The target is protein yeeZ from Alteromonadaceae.

Target sequence: MIKRISIVGCGWLGMPLAKSLLGQGYHVLGSKRHNEELAELSAAGIEAYRLELNPQLDSDNIDALLNSDLLIINIPPGRKTNTAEFHIAQISNLLAAAKRQGLKKVLFVSSTSVYGPMQGVVDESSPRLPETTSGKALKQIEDELINDAYFDASILRFSGLVGGQRKPGRFLSGKTVSGPSSPINIIHRSDCIKIISQIIKRDCWGETFNASADLHPTKQTFYQLAAEQLGLAAPNFVDGTASNKVIANNKLKASLNFQFTYPDPMAWLQDNIEEAE

Starting minibinder: NSGNKEELFEIAFDLFMLLEEDDGSKEDVEDYIEELKPFISDSVYEELMSLVESGNSEEAIDALQEIISFL

Here is the predicted structure of the unmutated complex.
Amino acid sequence: MIKRISIVGCGWLGMPLAKSLLGQGYHVLGSKRHNEELAELSAAGIEAYRLELNPQLDSDNIDALLNSDLLIINIPPGRKTNTAEFHIAQISNLLAAAKRQGLKKVLFVSSTSVYGPMQGVVDESSPRLPETTSGKALKQIEDELINDAYFDASILRFSGLVGGQRKPGRFLSGKTVSGPSSPINIIHRSDCIKIISQIIKRDCWGETFNASADLHPTKQTFYQLAAEQLGLAAPNFVDGTASNKVIANNKLKASLNFQFTYPDPMAWLQDNIEEAE
Amino acid sequence: NSGNKEELFEIAFDLFMLLEEDDGSKEDVEDYIEELKPFISDSVYEELMSLVESGNSEEAIDALQEIISFL
Repeated sequence: MIKRISIVGCGWLGMPLAKSLLGQGYHVLGSKRHNEELAELSAAGIEAYRLELNPQLDSDNIDALLNSDLLIINIPPGRKTNTAEFHIAQISNLLAAAKRQGLKKVLFVSSTSVYGPMQGVVDESSPRLPETTSGKALKQIEDELINDAYFDASILRFSGLVGGQRKPGRFLSGKTVSGPSSPINIIHRSDCIKIISQIIKRDCWGETFNASADLHPTKQTFYQLAAEQLGLAAPNFVDGTASNKVIANNKLKASLNFQFTYPDPMAWLQDNIEEAE
Repeated sequence: NSGNKEELFEIAFDLFMLLEEDDGSKEDVEDYIEELKPFISDSVYEELMSLVESGNSEEAIDALQEIISFL
């Protein structure tokens, strides 16, 4: 039974995730890169440790941080070296430390960027052909976890993350962009947290899930409304290269019996809901 | 290629969302700028990095928006 959860990467998603898990009765251990950030974790009730992966472990107490039943790895891609090898080394060093602690359950927060420039409906059986440095690193880390019989690991591939104080309406406001008919693939932060909680509650380990909202409005429809909601100029769409890539979530919904709070990105925009952190 | 533009758009989206965060990690923002580096000129990369390093997040957002206007 999972009682203690380590979160490496207590940032924009990781902090509200930690708070949610605390509210559900878990003991949460968390990390930040810098000592001055630890007080924030402690004030939220998180057992706080400094950890920097450069790419070697530099921590005040890695053994205590990893003294748990579950490790959630939520480290964003893209480091100063801009190489897949650096990202892979960071995660490999963390996983080696987890093995030394006897920690077997891992949740790896990945991204749909592992699929690369696919067209059509993309599910978890689709080829992974990433073209970005972060996508290549994520693919290799996923493979390391999937192929390592020591870990009882699940992979969670999020599409574009929205929610909190982030407001997409400024993103394209007043700009000339192409691909008005391209579907968007996003997921709200609160649904990301609910999915993680459901993986834990349903004991869904050794699985890979796409996580994206049910509906995929067009780029034009979504960003026009998003700009209008902020009182900003709408984007100017021109003919050009379009995508029809749609991230399927059917496995997630079936395996977790999951219902999205925000299944429709358009409805979320219209509600104009201010969200707690 | 439409695929490369879509991935660049996704990276730019993530970076934009991170830049709008009031207390976002500077290191995380820099990592996403590194992700963009193969898709932008050296001068645009140096401008973005300089703006973020000096705490000028609003100017960095403006620069990013100019990049995406060609996608």

All structures and binding outcomes here are computed predictions, not laboratory measurements.

Q: What does Glu7→Arg/Phe9→Asp/Glu10→Trp do to the binder's first helix?

A: The variant is inferior by the score to its parent, the best design so far, and cannot be placed reliably on the target. Phe9 lay against target Phe171, Leu172 and Lys219. Aspartate probably suits that largely nonpolar patch poorly, although the other replacements may share the blame.

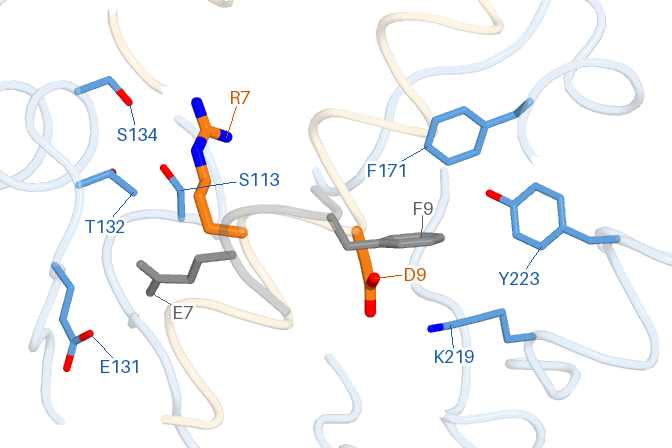
Glu7→Arg/Phe9→Asp laid onto the parent's pose, with old side chains gray, new ones orange, and target residues, including Glu131 and Phe171, blue. Only one of the repeated predictions is pictured each time, with dashes for its possible hydrogen bonds; the text goes by what most predictions agree on, which may be fewer bonds.

Q: How does Phe16→His fare?

A: It is predicted to be deleterious. The parent's phenyl ring, on helix 1, rests on target Arg170 and Phe171, whereas the variant has no dependable binding pose. In this background, a smaller, more polar ring may cover that surface less well.

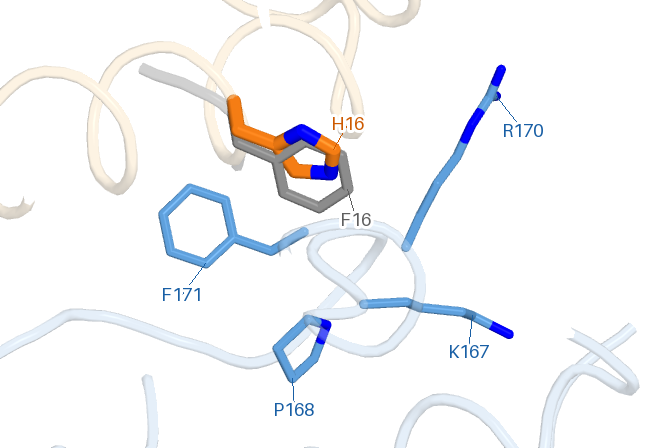
Phe16→His beside target Arg170 and Phe171.

Q: What about Asp31→Gly, in helix 2?

A: It is superior by the score and becomes the parent. Aspartate hydrogen-bonded to the backbone of target Arg79 and Lys80, while glycine only grazes Gly78 and Arg79. Elsewhere, binder Glu21 gains a hydrogen bond to target Trp12, and binder Glu7 leaves the like-charged target Glu131. Removing the side chain may let the binder settle more comfortably.

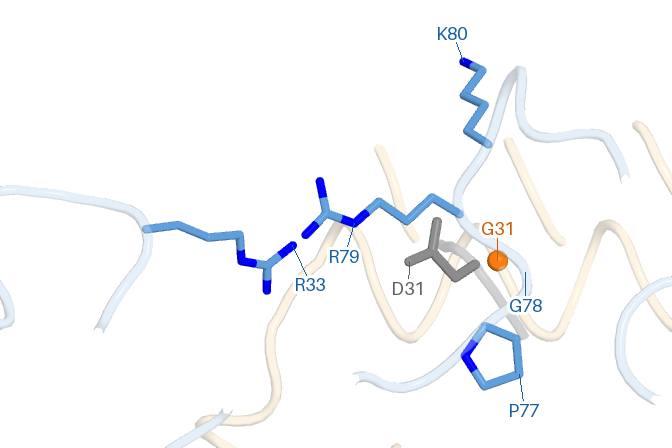
Asp31→Gly near target Gly78, Arg79 and Lys80.

Q: What follows from Glu6→Gln/Asp28→Glu?

A: The pair is predicted to be beneficial and is kept. Gln6 still touches target Ser243 but loses glutamate's hydrogen bonds to it and to Gln119. In helix 2, Glu28 stays against target Pro76 without aspartate's salt bridge to Arg33. These losses do not explain the improvement.

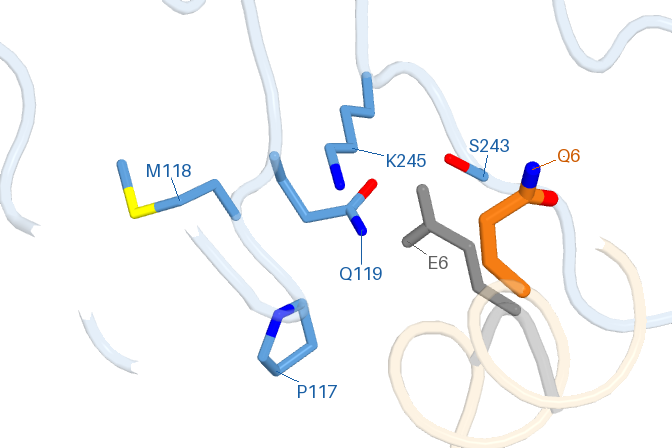
Glu6→Gln near target Gln119, Ser243 and Lys245.

Q: How does Ala12→Tyr/Glu21→Tyr compare?

A: It is far inferior by the score, and its placement is uncertain. Ala12 sat against target Phe171, where tyrosine may be too bulky. Glu21, in the loop after helix 1, made a salt bridge to target Arg166, which an uncharged ring cannot reproduce, and a hydrogen bond to Trp12. Either replacement could be responsible.

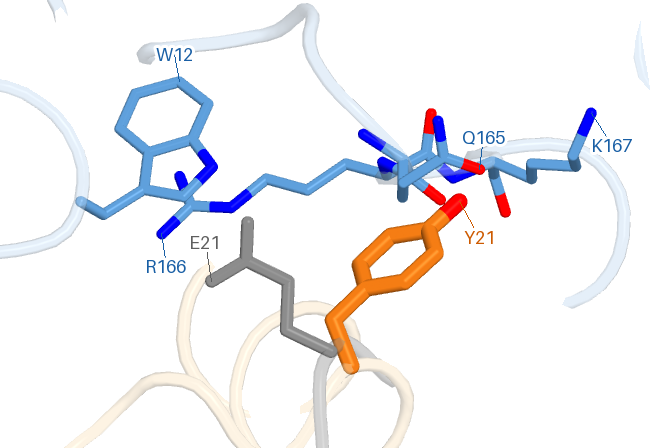
Glu21→Tyr laid onto the parent's pose, near target Trp12 and Arg166.

Q: And Ala12→Ile/Leu71→Phe?

A: This pair is predicted to be deleterious. Ile12 meets target Phe171 as alanine did. At the binder's C-terminus, Leu71 hydrogen-bonded through its backbone to target Ser178, which Phe71 merely brushes. Losing that anchor may matter, though its effect is not isolated.

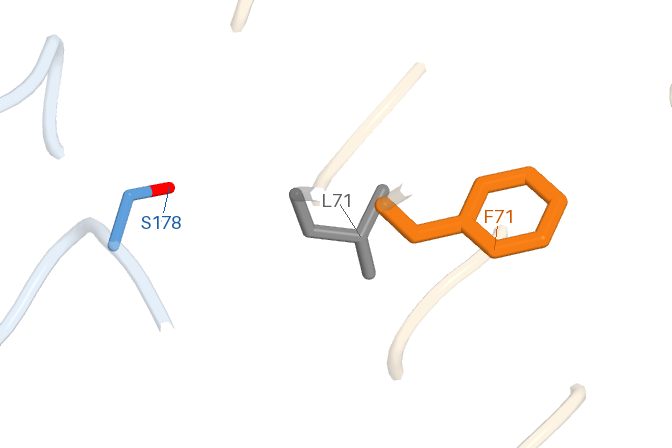
Leu71→Phe beside target Ser178.

Q: What happens with Phe16→Glu?

A: The replacement is predicted to be strongly deleterious, leaving no trustworthy pose. Although target Arg170 offers an opposite charge, glutamate probably cannot substitute for a flat ring lying against that arginine and Phe171.

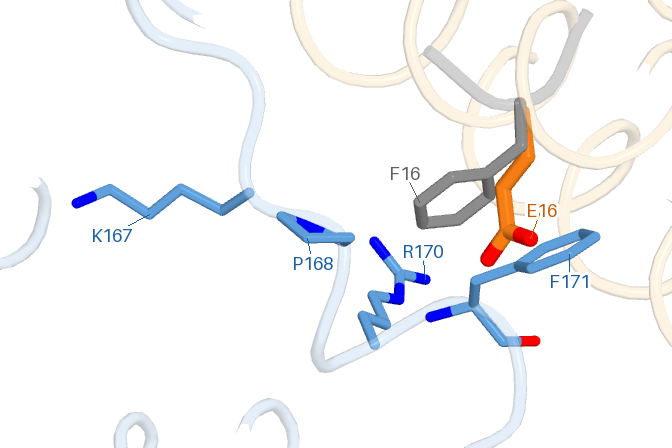
Phe16→Glu laid onto the parent's pose, beside target Arg170 and Phe171.

Q: What does Phe16→Gln give?

A: It too is far inferior by the score, with no reliable placement. Glutamine is uncharged, so charge alone is unlikely to explain the glutamate result. The shared loss of an aromatic ring against target Arg170 and Phe171 is a likelier cause.

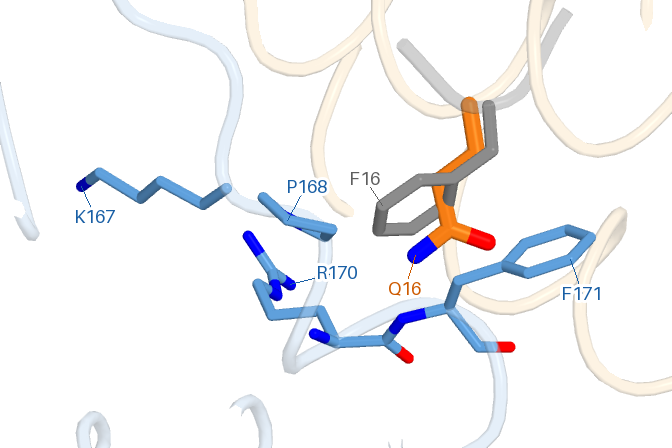
Phe16→Gln near target Pro168, Arg170 and Phe171.

Q: How does helix 2 respond to Glu28→Leu/Glu30→Asn?

A: The pair is predicted to be highly deleterious, and the binding geometry becomes uncertain. In the parent, Glu28 touches target Pro76 and Glu30 touches target Arg79. Removing two negative charges beside this basic target loop may weaken the predicted attraction.

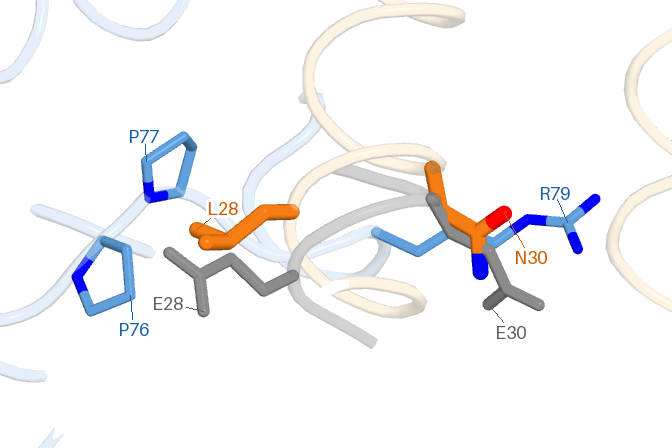
Glu28→Leu/Glu30→Asn laid onto the parent's pose, near target Pro76, Pro77 and Arg79.

Q: What is the effect of Ser2→Ile, at the start of helix 1?

A: The variant is superior by the score and is carried forward. Serine reached only target Thr241, while isoleucine also contacts Gln119, Ala242 and Ser243. Binder Gln6 gains a hydrogen bond to target Gln119 and contact with Lys245. The larger, nonpolar side chain probably seats this end of the helix more snugly.

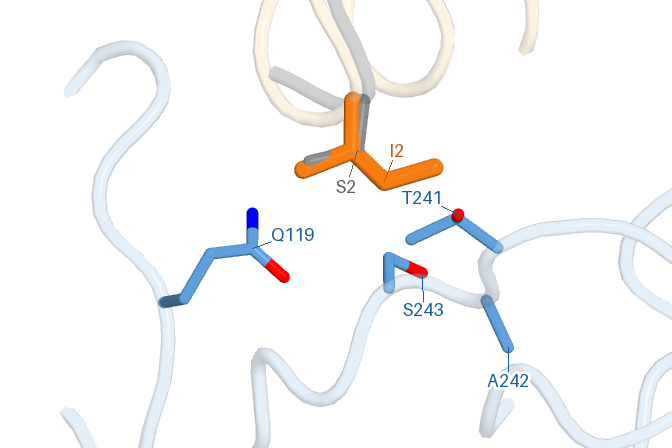
Ser2→Ile among target Gln119, Thr241, Ala242 and Ser243.

Q: Where does Phe9→Met leave the design?

A: It is inferior by the score. Phenylalanine spanned target Phe171, Leu172, Lys219 and Tyr223, of which methionine retains only Phe171. Binder Tyr32 and Phe39 also lose contact with target Pro77 and Thr132, respectively. A flexible chain apparently fills this site less well than a broad ring, even though both are hydrophobic.

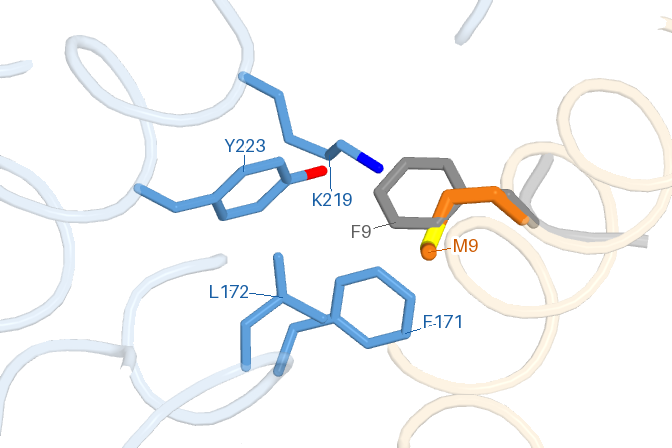
Phe9→Met among target Phe171, Leu172, Lys219 and Tyr223.

Q: What comes of shortening two helix 2 acids, Glu27→Asp/Glu35→Asp?

A: The change is predicted to be beneficial and is retained. Asp27 gives up a salt bridge to target Arg33 but adds contact with Gly78 and another hydrogen bond to the Arg79 backbone. Asp35 trades a hydrogen bond to target Thr132 for one to the Ser134 side chain, keeping its bond to that serine's backbone. Shorter acids may fit these polar groups better, though neither was tested alone.

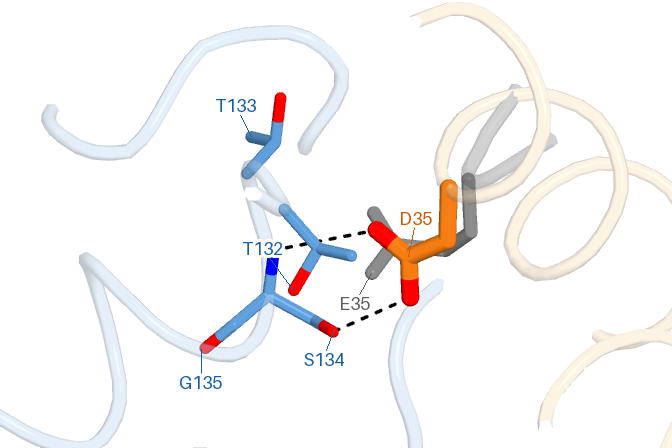
Glu35→Asp beside target Thr132, Thr133 and Ser134.

Q: How does Glu28→Asp/Phe39→Thr/Glu58→Ile perform?

A: It is far inferior by the score. Asp28 still touches target Pro76, but Thr39, in helix 2, loses the ring's contacts with target Glu131 and Thr132. In helix 4, Ile58 forfeits the salt bridge to target Arg170. Binder Glu7 also loses its pairing with target Lys245 and approaches the like-charged Glu131. Lost packing and poorer charge matching may both contribute.

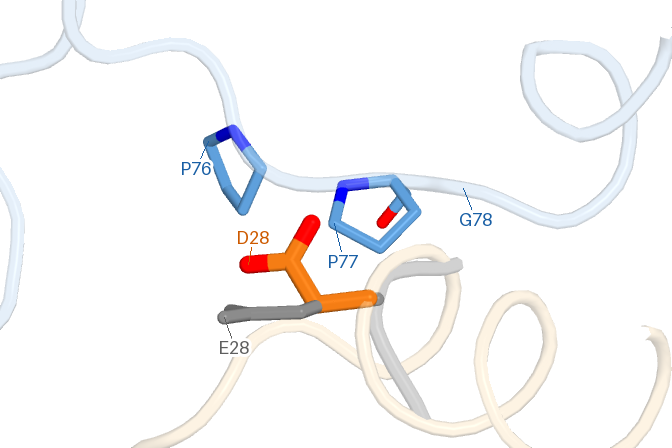
Glu28→Asp near target Pro76, Pro77 and Gly78.

Q: What about Glu28→Lys/Ile68→Trp?

A: The combination is predicted to be strongly deleterious. Lys28 stays on target Pro76 but brings positive charge to an already basic region. In helix 4, Ile68 touched target Phe171 and Leu172, whereas the bulkier tryptophan reaches only Phe171. Charge reversal, poor fit or both could account for the result.

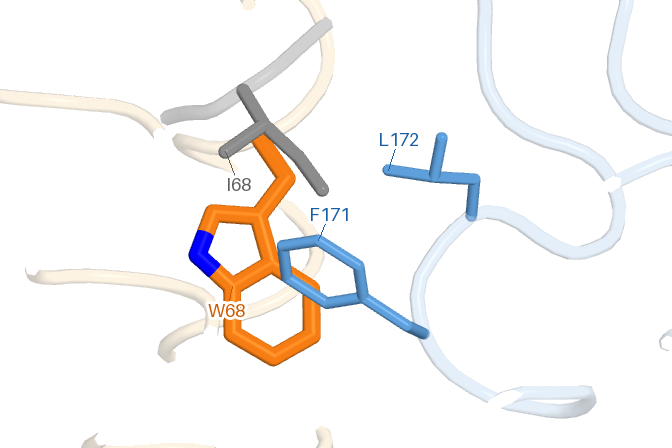
Ile68→Trp beside target Phe171 and Leu172.

Q: What results from Glu7→Leu/Phe16→His/Glu20→Gln, all in helix 1?

A: The variant is superior by the score and is adopted. Leu7 exchanges a salt bridge with target Lys245 for packing against Glu131 and Thr132, where an uncharged side chain avoids repulsion. His16 keeps the ring contacts with target Arg170 and Phe171. Gln20 hydrogen-bonds to the backbone of target Lys167, a residue that glutamate hardly reached. Histidine alone was unfavorable in the starting design, so its companions or the intervening replacements probably make it tolerable.

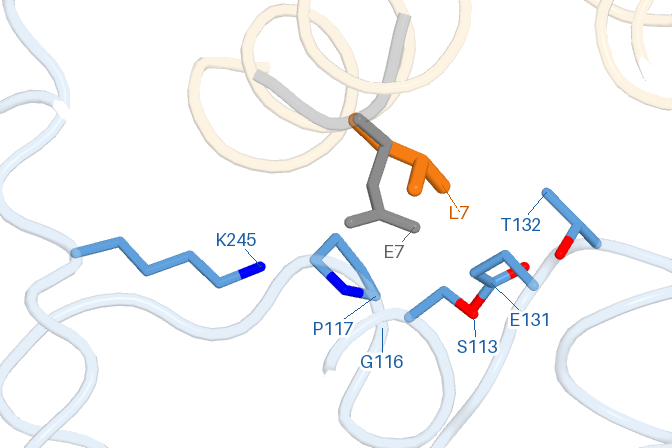
Glu7→Leu near target Glu131, Thr132 and Lys245.

Q: Which design is best overall?

A: That last variant, which is far superior by the score to the start and has a confidently predicted interface. It carries Ser2→Ile/Glu6→Gln/Glu7→Leu/Phe16→His/Glu20→Gln/Glu27→Asp/Asp28→Glu/Asp31→Gly/Glu35→Asp.

Final sequence: NIGNKQLLFEIAFDLHMLLQEDDGSKDEVEGYIEDLKPFISDSVYEELMSLVESGNSEEAIDALQEIISFL

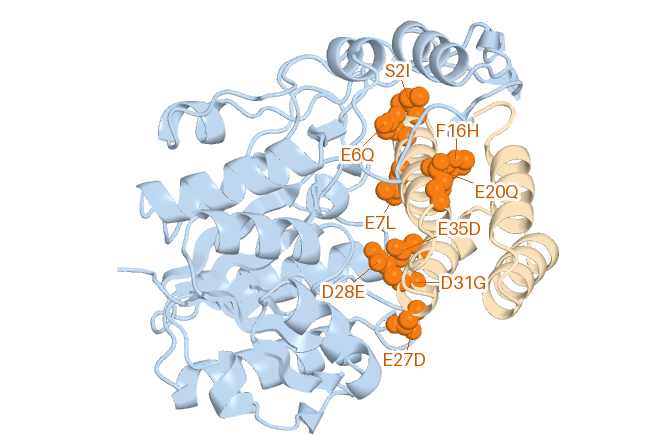
The final complex, with the target pale blue, the binder pale orange, and side chains that differ from the start as orange spheres.

Q: What does this target want from a binder?

A: The predictions favor a largely nonpolar core around target Phe171, supplied by binder Phe9, Ala12, Phe13 and Ile68, with an aromatic ring at position 16. Histidine serves there in the final background. They also favor isoleucine at binder position 2 and, as part of a group, leucine at 7 and glutamine at 20.

On helix 2, they favor glycine at 31, short acids at 27 and 35 that hydrogen-bond to target Arg79 and Ser134, and glutamate at 28, though that position never changed alone. Around the core, binder Glu21 pairs with target Arg166, Glu30 with target Arg79, and Glu58 with target Arg170, while Leu71's backbone holds target Ser178.

The predictions disfavor removing the rings at binder positions 9 and 16. Less certainly, because the replacements came in combinations, they also argue against enlarging Ala12, Ile68 or Leu71, and against removing the acids at 21, 28, 30 and 58.